Point mutations in a nanobody against an XRE-family regulator

Target sequence: MEIIVRLDVVLALRKRTGRDVAAEIGISEQNLSLLKSGKVKGIRFETLAKLCEVLDCQPGDLLEASPASSG
Starting nanobody sequence: QVQLQESGGGLVQAGGSLRLSCAASGGTDSPDLMAWFRQAPGKAREFAAGIFVEDGDTDYEDSVKGRFTISRDNAKNTMYLQMNSLKPEDTAVYYCAAFYDYRPPGSRRPRITAYWGKGTQVTVSS

The two are predicted to dock like this:
Amino acid sequence: MEIIVRLDVVLALRKRTGRDVAAEIGISEQNLSLLKSGKVKGIRFETLAKLCEVLDCQPGDLLEASPASSG
Amino acid sequence: QVQLQESGGGLVQAGGSLRLSCAASGGTDSPDLMAWFRQAPGKAREFAAGIFVEDGDTDYEDSVKGRFTISRDNAKNTMYLQMNSLKPEDTAVYYCAAFYDYRPPGSRRPRITAYWGKGTQVTVSS
Repeated sequence: MEIIVRLDVVLALRKRTGRDVAAEIGISEQNLSLLKSGKVKGIRFETLAKLCEVLDCQPGDLLEASPASSG
Repeated sequence: QVQLQESGGGLVQAGGSLRLSCAASGGTDSPDLMAWFRQAPGKAREFAAGIFVEDGDTDYEDSVKGRFTISRDNAKNTMYLQMNSLKPEDTAVYYCAAFYDYRPPGSRRPRITAYWGKGTQVTVSS
């Protein structure tokens, strides 16, 4: 089971840039970039909540599980 | 429910070009955004390029900007990815995806529905 990070999709659908969103929620562009690439081991619930608020979305809009038995 | 079928993958030498296609069938609604994601060996699946269906606006991940071009033919209901100046690090399975942004008032469920193709392999040799 893998997690697909859809942050670039949500940013595009909300007409926002990663730079502006990172500044608004108080994280570095580097941390946001790691989230976009899926290289992080986790995301703090506080960060996730801020992303959902700023991007008008739910956690499941940002994160999708890739099923082990095919998709 | 929409179904997506990729084609055009293969083996190509560095510096070469490939054109991927994604044919969409089924479904009654047009997606809001269509996109290509890619998954390199041992890596997570990552956004590469997207196109807005309504106005044709495009968005690219930085590492492919200037080399990849996403486009869509509304008459054929087909999305394309023209990949030029290919590099070994572009080696990946490329997935076509369609995103529907459903926004009912007061919804507490995820509002963006994704449909995925099965993927097509692109291998770039040095």

The target is a bacterial transcriptional regulator of the XRE family, a group known for helix-turn-helix DNA-binding domains; the sequence may be one domain of it. The binder is a nanobody of 126 residues, and both chains are numbered sequentially from their first residue, not by an antibody scheme. Every structure and outcome below is computed by a model; none is measured.

The site combines a greasy patch with charged surroundings. On the target, Ile4, Val9, Val10, Ala12 and Leu13 offer hydrophobic surface. Acidic residues lie around them, including Glu2, Asp8, Asp56, Asp61 and Glu64, along with the basic Arg14 and Lys15. In the starting nanobody, Leu33 of CDR1 and Phe52 of CDR2 cover part of the patch, as do Phe99 and Ile112 of CDR3. Framework residues Phe37 and Arg45 rest against target Ile4, while Trp116 contacts Ile4 and Glu64. CDR3 also supplies charge: Asp101 forms a salt bridge with target Arg14, and Arg111 forms one with target Asp56. Each mutant below is compared with the current lead, which at first is the starting nanobody.

1. S107L replaces a small polar residue of CDR3 with a larger, hydrophobic one. Following S107L, this binder is predicted to bind the target about as strongly as before. Ser107 only grazes target Gln58, and Leu107 finds no lasting partner at all. Nearby, binder Arg45 gains a salt bridge with target Glu2, but Arg111 loses a hydrogen bond to the backbone of target Asp56. A side chain with so little contact probably has little to contribute, whatever its polarity. The starting nanobody remains the current lead.

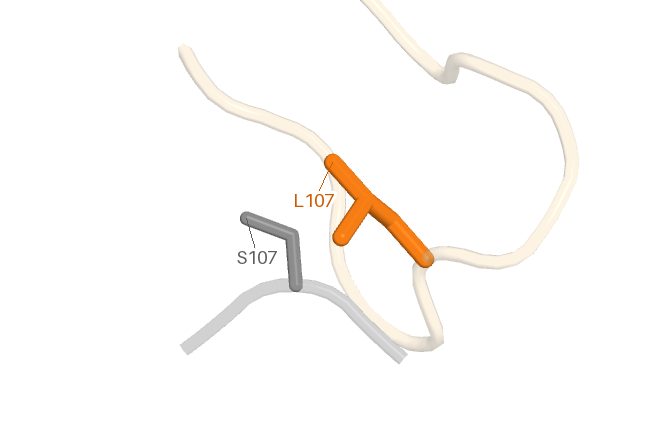
Close-up of S107L, with the old side chain in gray and the new one in orange; no target residue, which would be blue, is close enough to be drawn. Throughout, dashed lines are the polar contacts of just the one model drawn; the text goes by what most predictions agree on, which may be fewer bonds.

2. R108Y exchanges a positively charged CDR3 side chain for a neutral aromatic one. Predicted binding by the R108Y variant resembles that of the current lead. Arg108 makes only marginal contact with target Gln58, and Tyr108 settles against nothing. Binder Ile112 gains packing on target Val10, while Pro110 gives up its contact with target Gly60. The position seems to sit at the edge of the interface, where neither charge nor aromaticity has a partner. The lead is unchanged.

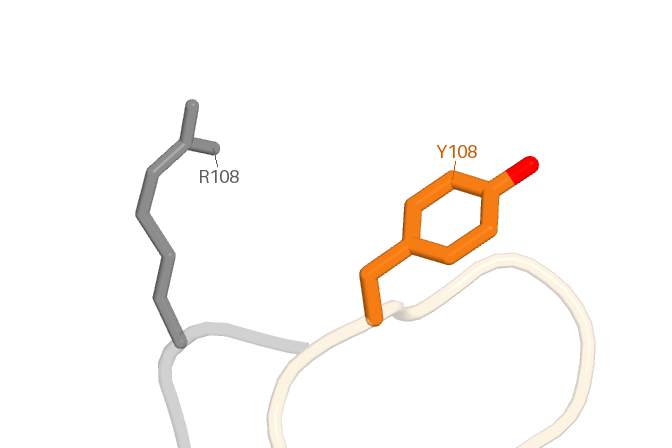
Close-up of R108Y, with the old binder laid onto the new pose; no target residue is close enough to be drawn.

3. P110R puts a long, positively charged side chain in place of a compact CDR3 proline. The predicted outcome of P110R is a gain in binding to the target. Pro110 packs on target Gly60; Arg110 instead packs on target Arg14 and Asp56, and its backbone hydrogen-bonds to Asp56. Binder Arg109 also gains a hydrogen bond to the backbone of target Cys52. The new residue lies near the like charge of Arg14, but a positive charge beside acidic Asp56 is a plausible source of the gain. P110R is carried forward as the current lead.

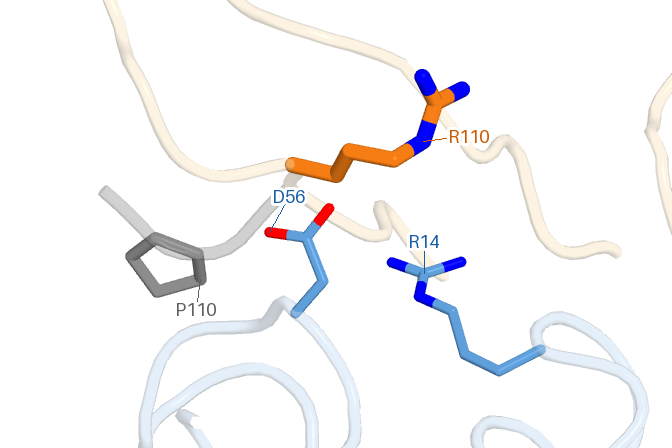
Close-up of P110R, with the old binder laid onto the new pose and target residues Arg14 and Asp56 drawn.

4. R103H shortens a basic CDR3 side chain and weakens its positive charge. Now, when it comes to R103H, predicted binding to the target stays about where it was. In the current lead, Arg103 forms a salt bridge with target Asp56; His103 makes no steady contact. The contacts alone would suggest a loss, so they do not explain the result. One possibility is that other arginines of CDR3 already serve this acidic part of the target. The P110R design stays in the lead.

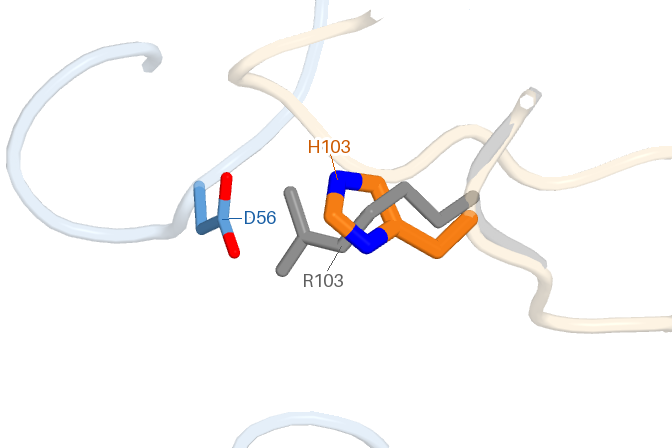
Close-up of R103H, with target residue Asp56 drawn.

5. Y102Q trades an aromatic CDR3 residue for a smaller polar one. Following Y102Q, this binder is predicted to bind the target more weakly. Neither Tyr102 nor Gln102 has a steady target contact, so any effect must be indirect. Its neighbours do change: Arg109 loses its hydrogen bond to the backbone of target Cys52, the backbone of Arg110 loses its bond to Asp56, and Arg111 no longer packs on Asp61. The aromatic ring may help hold the loop in shape, though the contacts cannot prove it. The lead stands.

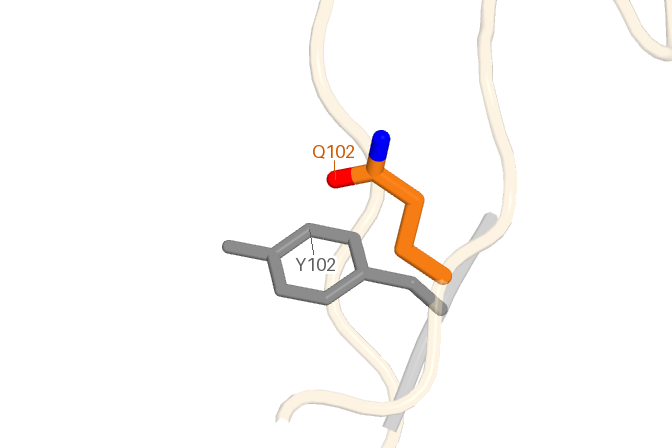
Close-up of Y102Q; no target residue is close enough to be drawn.

6. D101L replaces a negative charge in CDR3 with a hydrophobic side chain of similar size. Predicted binding by the D101L variant trails that of the current lead by a wide margin. Asp101 packs on target Leu13 and forms a salt bridge with target Arg14. Leu101 keeps the first contact and cannot make the second. Binder Arg103 also loses its salt bridge with Asp56, although Arg109 gains one there. The likeliest reason for the drop is that Arg14 is left without its acidic partner. The lead is retained.

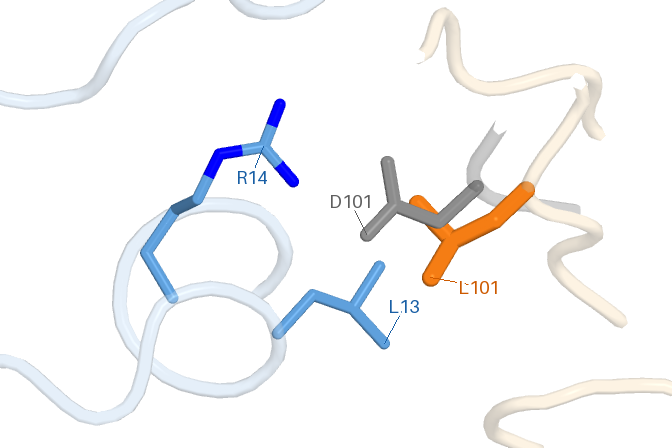
Close-up of D101L, with target residues Leu13 and Arg14 drawn.

7. L33A trims a hydrophobic CDR1 side chain to a single methyl group. The predicted outcome of L33A is a loss of binding to the target. Leu33 packs on both Val9 and Leu13 of the target, whereas Ala33 reaches only Leu13. Elsewhere, binder Asp59 comes close to the like charge of target Asp8. The smaller side chain presumably covers too little of the hydrophobic patch. The lead does not change.

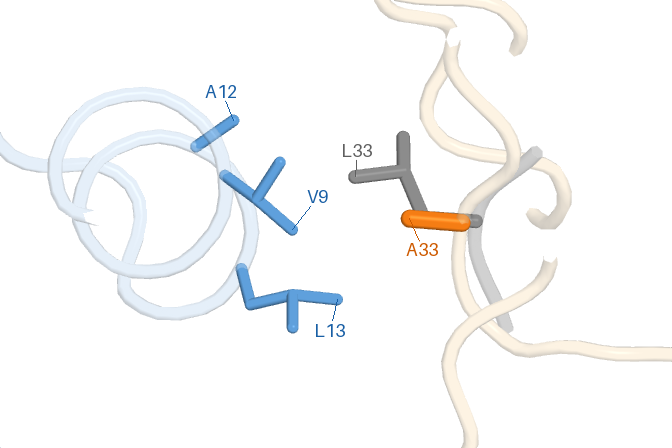
Close-up of L33A, with target residues Val9, Ala12 and Leu13 drawn.

8. R111G removes an entire charged side chain from CDR3. Now, when it comes to R111G, predicted binding to the target gets much worse. In the current lead, Arg111 packs on target Gln58 and Asp61 and forms a salt bridge with Asp61. Gly111 merely brushes Asp61, and the backbone of neighbouring Arg110 loses its hydrogen bond to Asp56. The loss fits the absence of both charge and bulk opposite an acidic residue. The mutation is not carried forward.

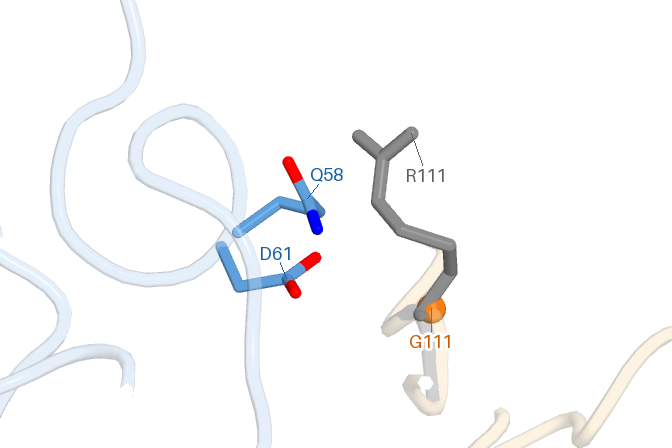
Close-up of R111G, with target residues Gln58 and Asp61 drawn.

9. R110Y returns to the position changed in mutant 3, replacing arginine with a neutral aromatic residue. Following R110Y, this binder is predicted to bind the target more weakly. Tyr110 still packs on target Arg14 and Asp56, and it no longer places a positive charge near Arg14. However, the backbone hydrogen bond to Asp56 disappears, and binder Arg111 stops packing on Asp61. Packing alone therefore seems insufficient here, and a positive charge near Asp56 probably matters too. Arg110 is kept in the lead.

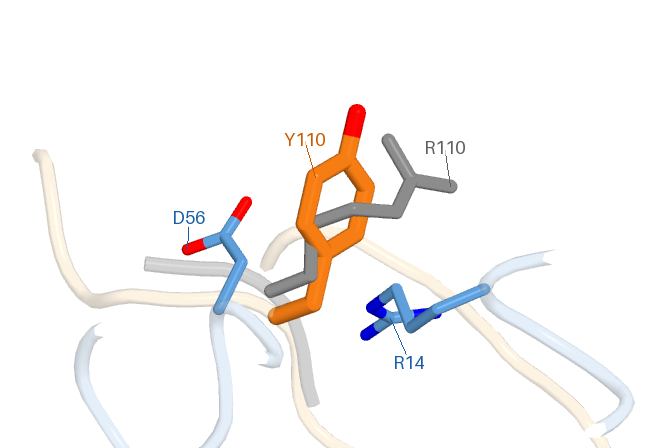
Close-up of R110Y, with target residues Arg14 and Asp56 drawn.

10. I112H introduces a polar ring in place of a hydrophobic CDR3 side chain. Predicted binding by the I112H variant trails that of the current lead. Ile112 packs on target Val10, Leu13 and Asp61, and its backbone hydrogen-bonds to Arg6 and Asp61. His112 still bonds to both residues but gives up Val10. Binder Asp55 and Asp57 even gain salt bridges with target Lys15, yet these do not rescue the mutant. A polar side chain is probably a poor match for the greasy surface near Leu13. The lead remains as it was.

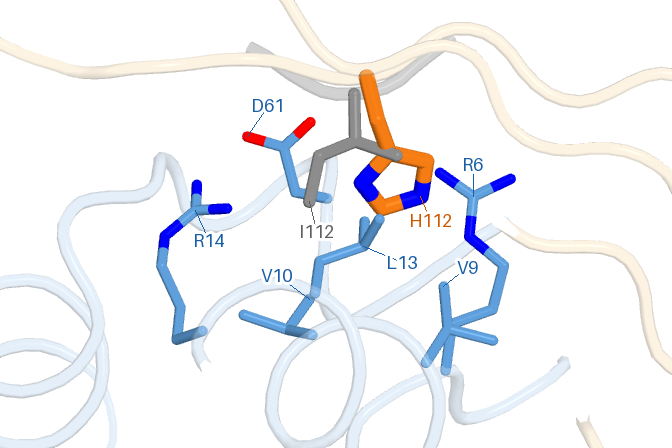
Close-up of I112H, with target residues Arg6, Val9, Val10, Leu13, Arg14 and Asp61 drawn.

11. I112L keeps the same position hydrophobic and changes only the branching of the side chain. The predicted outcome of I112L is a loss of binding to the target. The backbone bonds to Arg6 and Asp61 survive, as does packing on Leu13 and Asp61, while contact with Val10 gives way to contact with Arg6. Binder Leu33 also loses Val9, and Arg109 loses its bond to the Cys52 backbone. Since size and polarity barely change, side-chain shape may be what matters. The lead is unaltered.

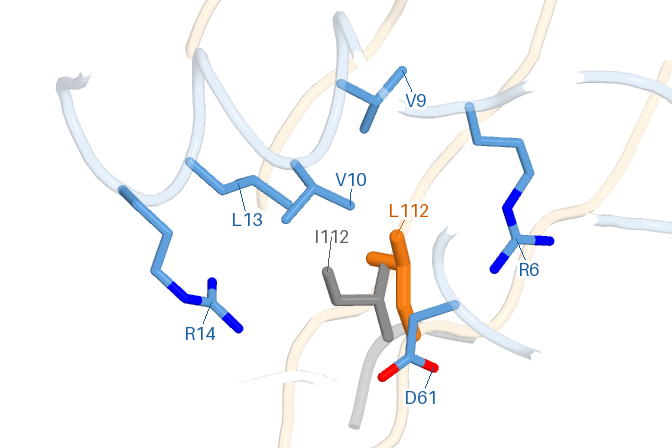
Close-up of I112L, with target residues Arg6, Val9, Val10, Leu13, Arg14 and Asp61 drawn.

12. F99G strips an aromatic side chain from CDR3. Now, when it comes to F99G, predicted binding to the target gets much worse. Phe99 packs on target Val9; Gly99 has only faint contact with Val9 and Leu13, and the whole pose shifts. Binder Leu33 leaves Val9, Phe37 leaves Ile4, and Gln39 loses its hydrogen bond to Glu2. A new salt bridge between binder Arg45 and target Asp8 does not compensate. Losing a large hydrophobic group from the patch is the probable cause. Phe99 stays in the lead.

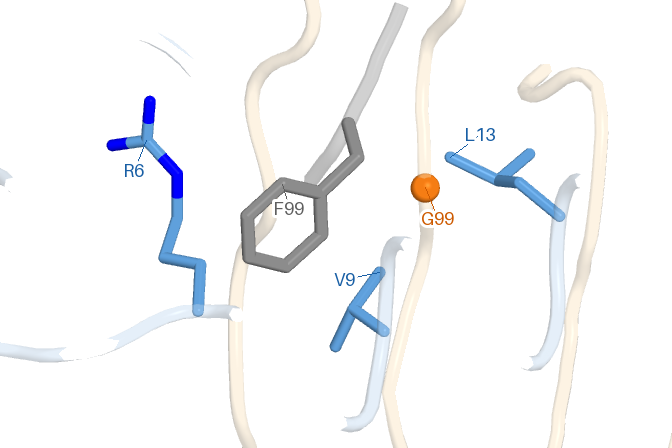
Close-up of F99G, with target residues Arg6, Val9 and Leu13 drawn.

13. I112W places a much larger aromatic residue at position 112. Following I112W, this binder is predicted to bind the target much more weakly. Trp112 touches more of the target than isoleucine does, packing on Arg6, Val9, Leu13 and Asp61. In exchange, binder Leu33 loses Val9, Phe37 loses Ile4 and Gln39 loses Glu2. Salt bridges from Asp55 and Asp57 to Lys15 appear here too, again without rescue. The bulk of tryptophan probably displaces its neighbours. Ile112 stays in the lead.

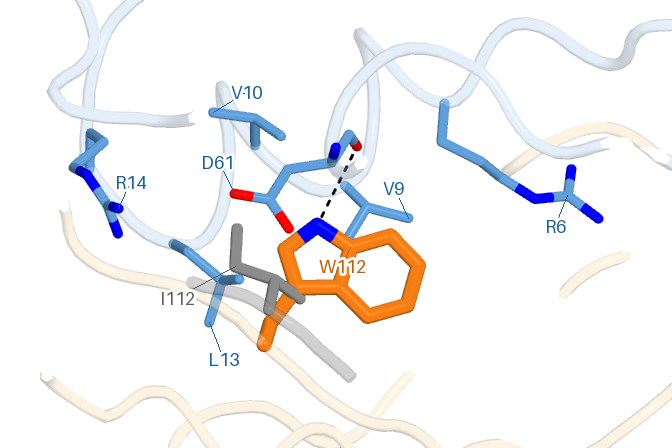
Close-up of I112W, with target residues Arg6, Val9, Val10, Leu13, Arg14 and Asp61 drawn.

14. A114W makes a similar jump in size, from a small CDR3 alanine to tryptophan. Predicted binding by the A114W variant trails that of the current lead by a wide margin. Ala114 lies lightly against target Arg6 and Glu64. With Trp114, the model does not settle on a trustworthy arrangement, so its contacts cannot be compared. Lack of room for so large a side chain is a reasonable guess, but no more. The lead holds.

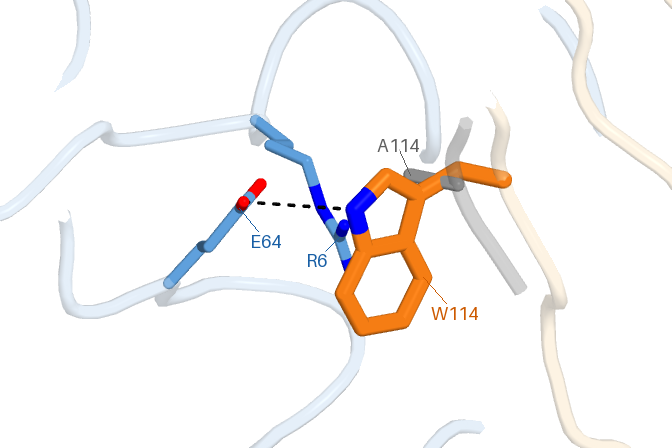
Close-up of A114W, with target residues Arg6 and Glu64 drawn.

15. R111K keeps the positive charge at position 111 but changes the group that carries it. The predicted outcome of R111K is a loss of binding to the target. Arg111 packs on Gln58 and Asp61 and forms a salt bridge with Asp61; Lys111 has only slight contact with Asp61. Charge by itself thus appears not to be enough, perhaps because lysine lacks arginine's broad, flat charged group. Arg111 is retained in the lead.

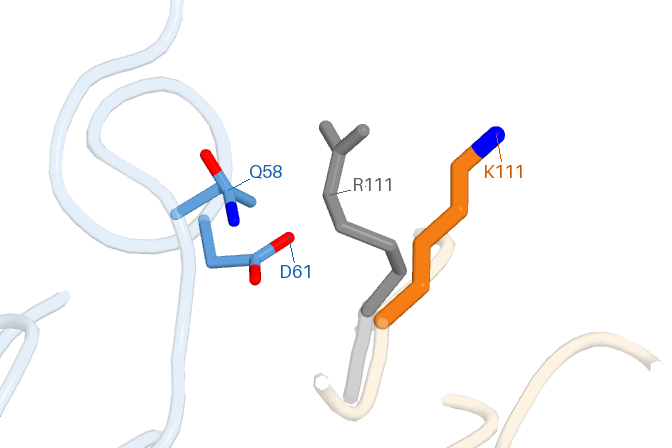
Close-up of R111K, with target residues Gln58 and Asp61 drawn.

16. F52L swaps an aromatic CDR2 residue for a smaller hydrophobic one. Now, when it comes to F52L, predicted binding to the target gets better. Phe52 packs on target Ala12 and Leu13; Leu52 keeps both and adds Lys15. Binder Asp55 and Asp57 form salt bridges with Lys15, while Asp59 approaches the like charge of Asp8. The smaller side chain may let CDR2 sit better against this surface. The salt bridges may help, but mutants 10 and 13 show that they do not secure a gain by themselves. F52L joins P110R in the current lead.

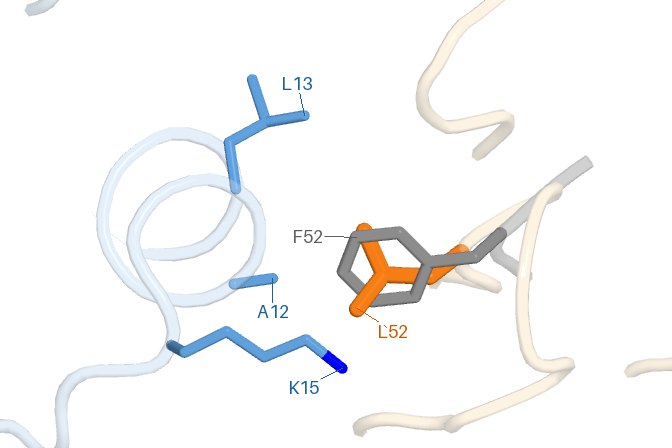
Close-up of F52L, with target residues Ala12, Leu13 and Lys15 drawn.

17. I112V shortens the side chain at position 112 while keeping it hydrophobic and branched next to the backbone. Following I112V, this binder is predicted to bind the target about as strongly as before. Val112 keeps the backbone bonds to Arg6 and Asp61 and the packing on Leu13 and Asp61. It loses Val10, and binder Arg109 no longer packs on Cys57. Valine shares isoleucine's branching, which may be why it is tolerated. The lead stays the same.

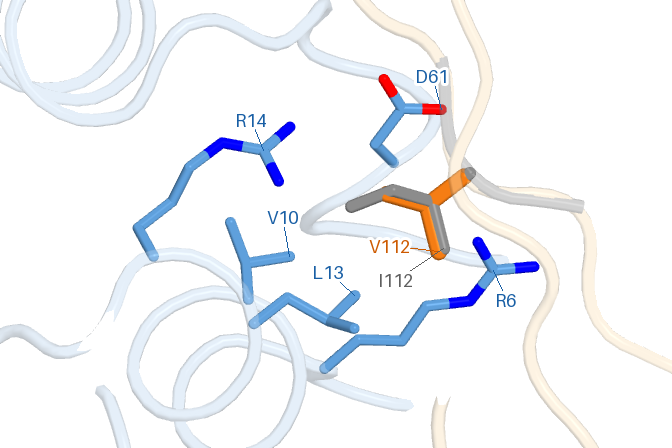
Close-up of I112V, with target residues Arg6, Val10, Leu13, Arg14 and Asp61 drawn.

18. L33F enlarges the hydrophobic CDR1 residue into an aromatic one. Predicted binding by the L33F variant resembles that of the current lead. Phe33 packs on target Val9 and Leu13, as Leu33 does, and adds Ala12. Against that, binder Phe47 loses its packing on Val9. The added contact and the lost one may roughly cancel. The lead is not replaced.

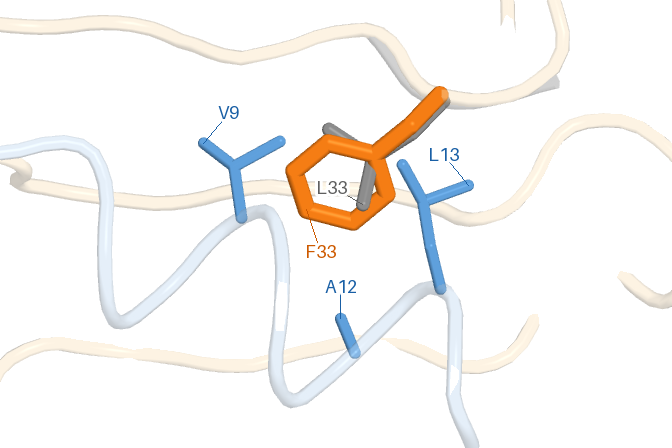
Close-up of L33F, with target residues Val9, Ala12 and Leu13 drawn.

The best design overall carries P110R and F52L, and its predicted binding is far stronger than that of the starting nanobody.

Final nanobody sequence: QVQLQESGGGLVQAGGSLRLSCAASGGTDSPDLMAWFRQAPGKAREFAAGILVEDGDTDYEDSVKGRFTISRDNAKNTMYLQMNSLKPEDTAVYYCAAFYDYRPPGSRRRRITAYWGKGTQVTVSS

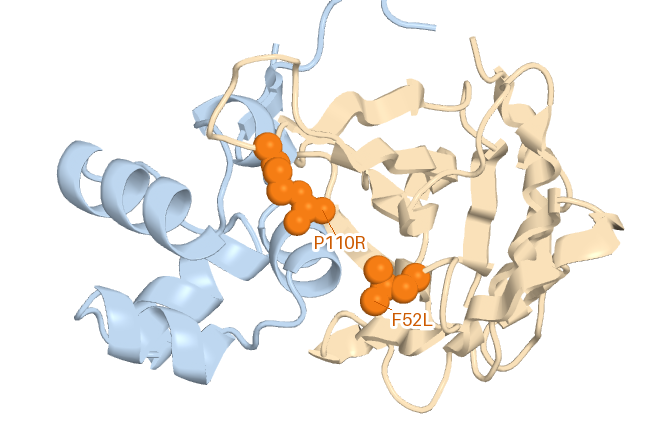
The whole final complex, with the target in pale blue, the binder in pale orange and the side chains that differ from the start as orange spheres.

Taken together, the predictions favor a binder that fills the target's hydrophobic patch and places charges of the right sign around it. At position 33, a leucine or phenylalanine against Val9 and Leu13 is favored over alanine. Position 99 needs more than glycine, and phenylalanine serves it well. Position 52 prefers leucine to phenylalanine. Position 112 accepts isoleucine or valine, while histidine, leucine and especially tryptophan are disfavored; hydrophobicity is therefore not the only requirement there.

Among the charged positions, 101 favors aspartate, which pairs with target Arg14, over leucine. Position 111 favors arginine facing Asp61, with lysine a weaker substitute and glycine much weaker still. Position 110 favors arginine beside Asp56 over both proline and tyrosine. Not every salt bridge carries weight, however, since Arg103 can become histidine with little predicted change. Positions 107 and 108 look similarly permissive, on the evidence of one mutation each.

The changes to avoid are tryptophan at 112 or 114, loss of the side chain at 99 or 111, and loss of the negative charge at 101. Tyr102 also deserves caution: it has no steady target contact, yet its replacement by glutamine is predicted to weaken binding. The framework contacts made by Phe37, Gln39, Arg45, Phe47 and Trp116 persist in the final design, but none of these residues is mutated here, so their individual importance remains open.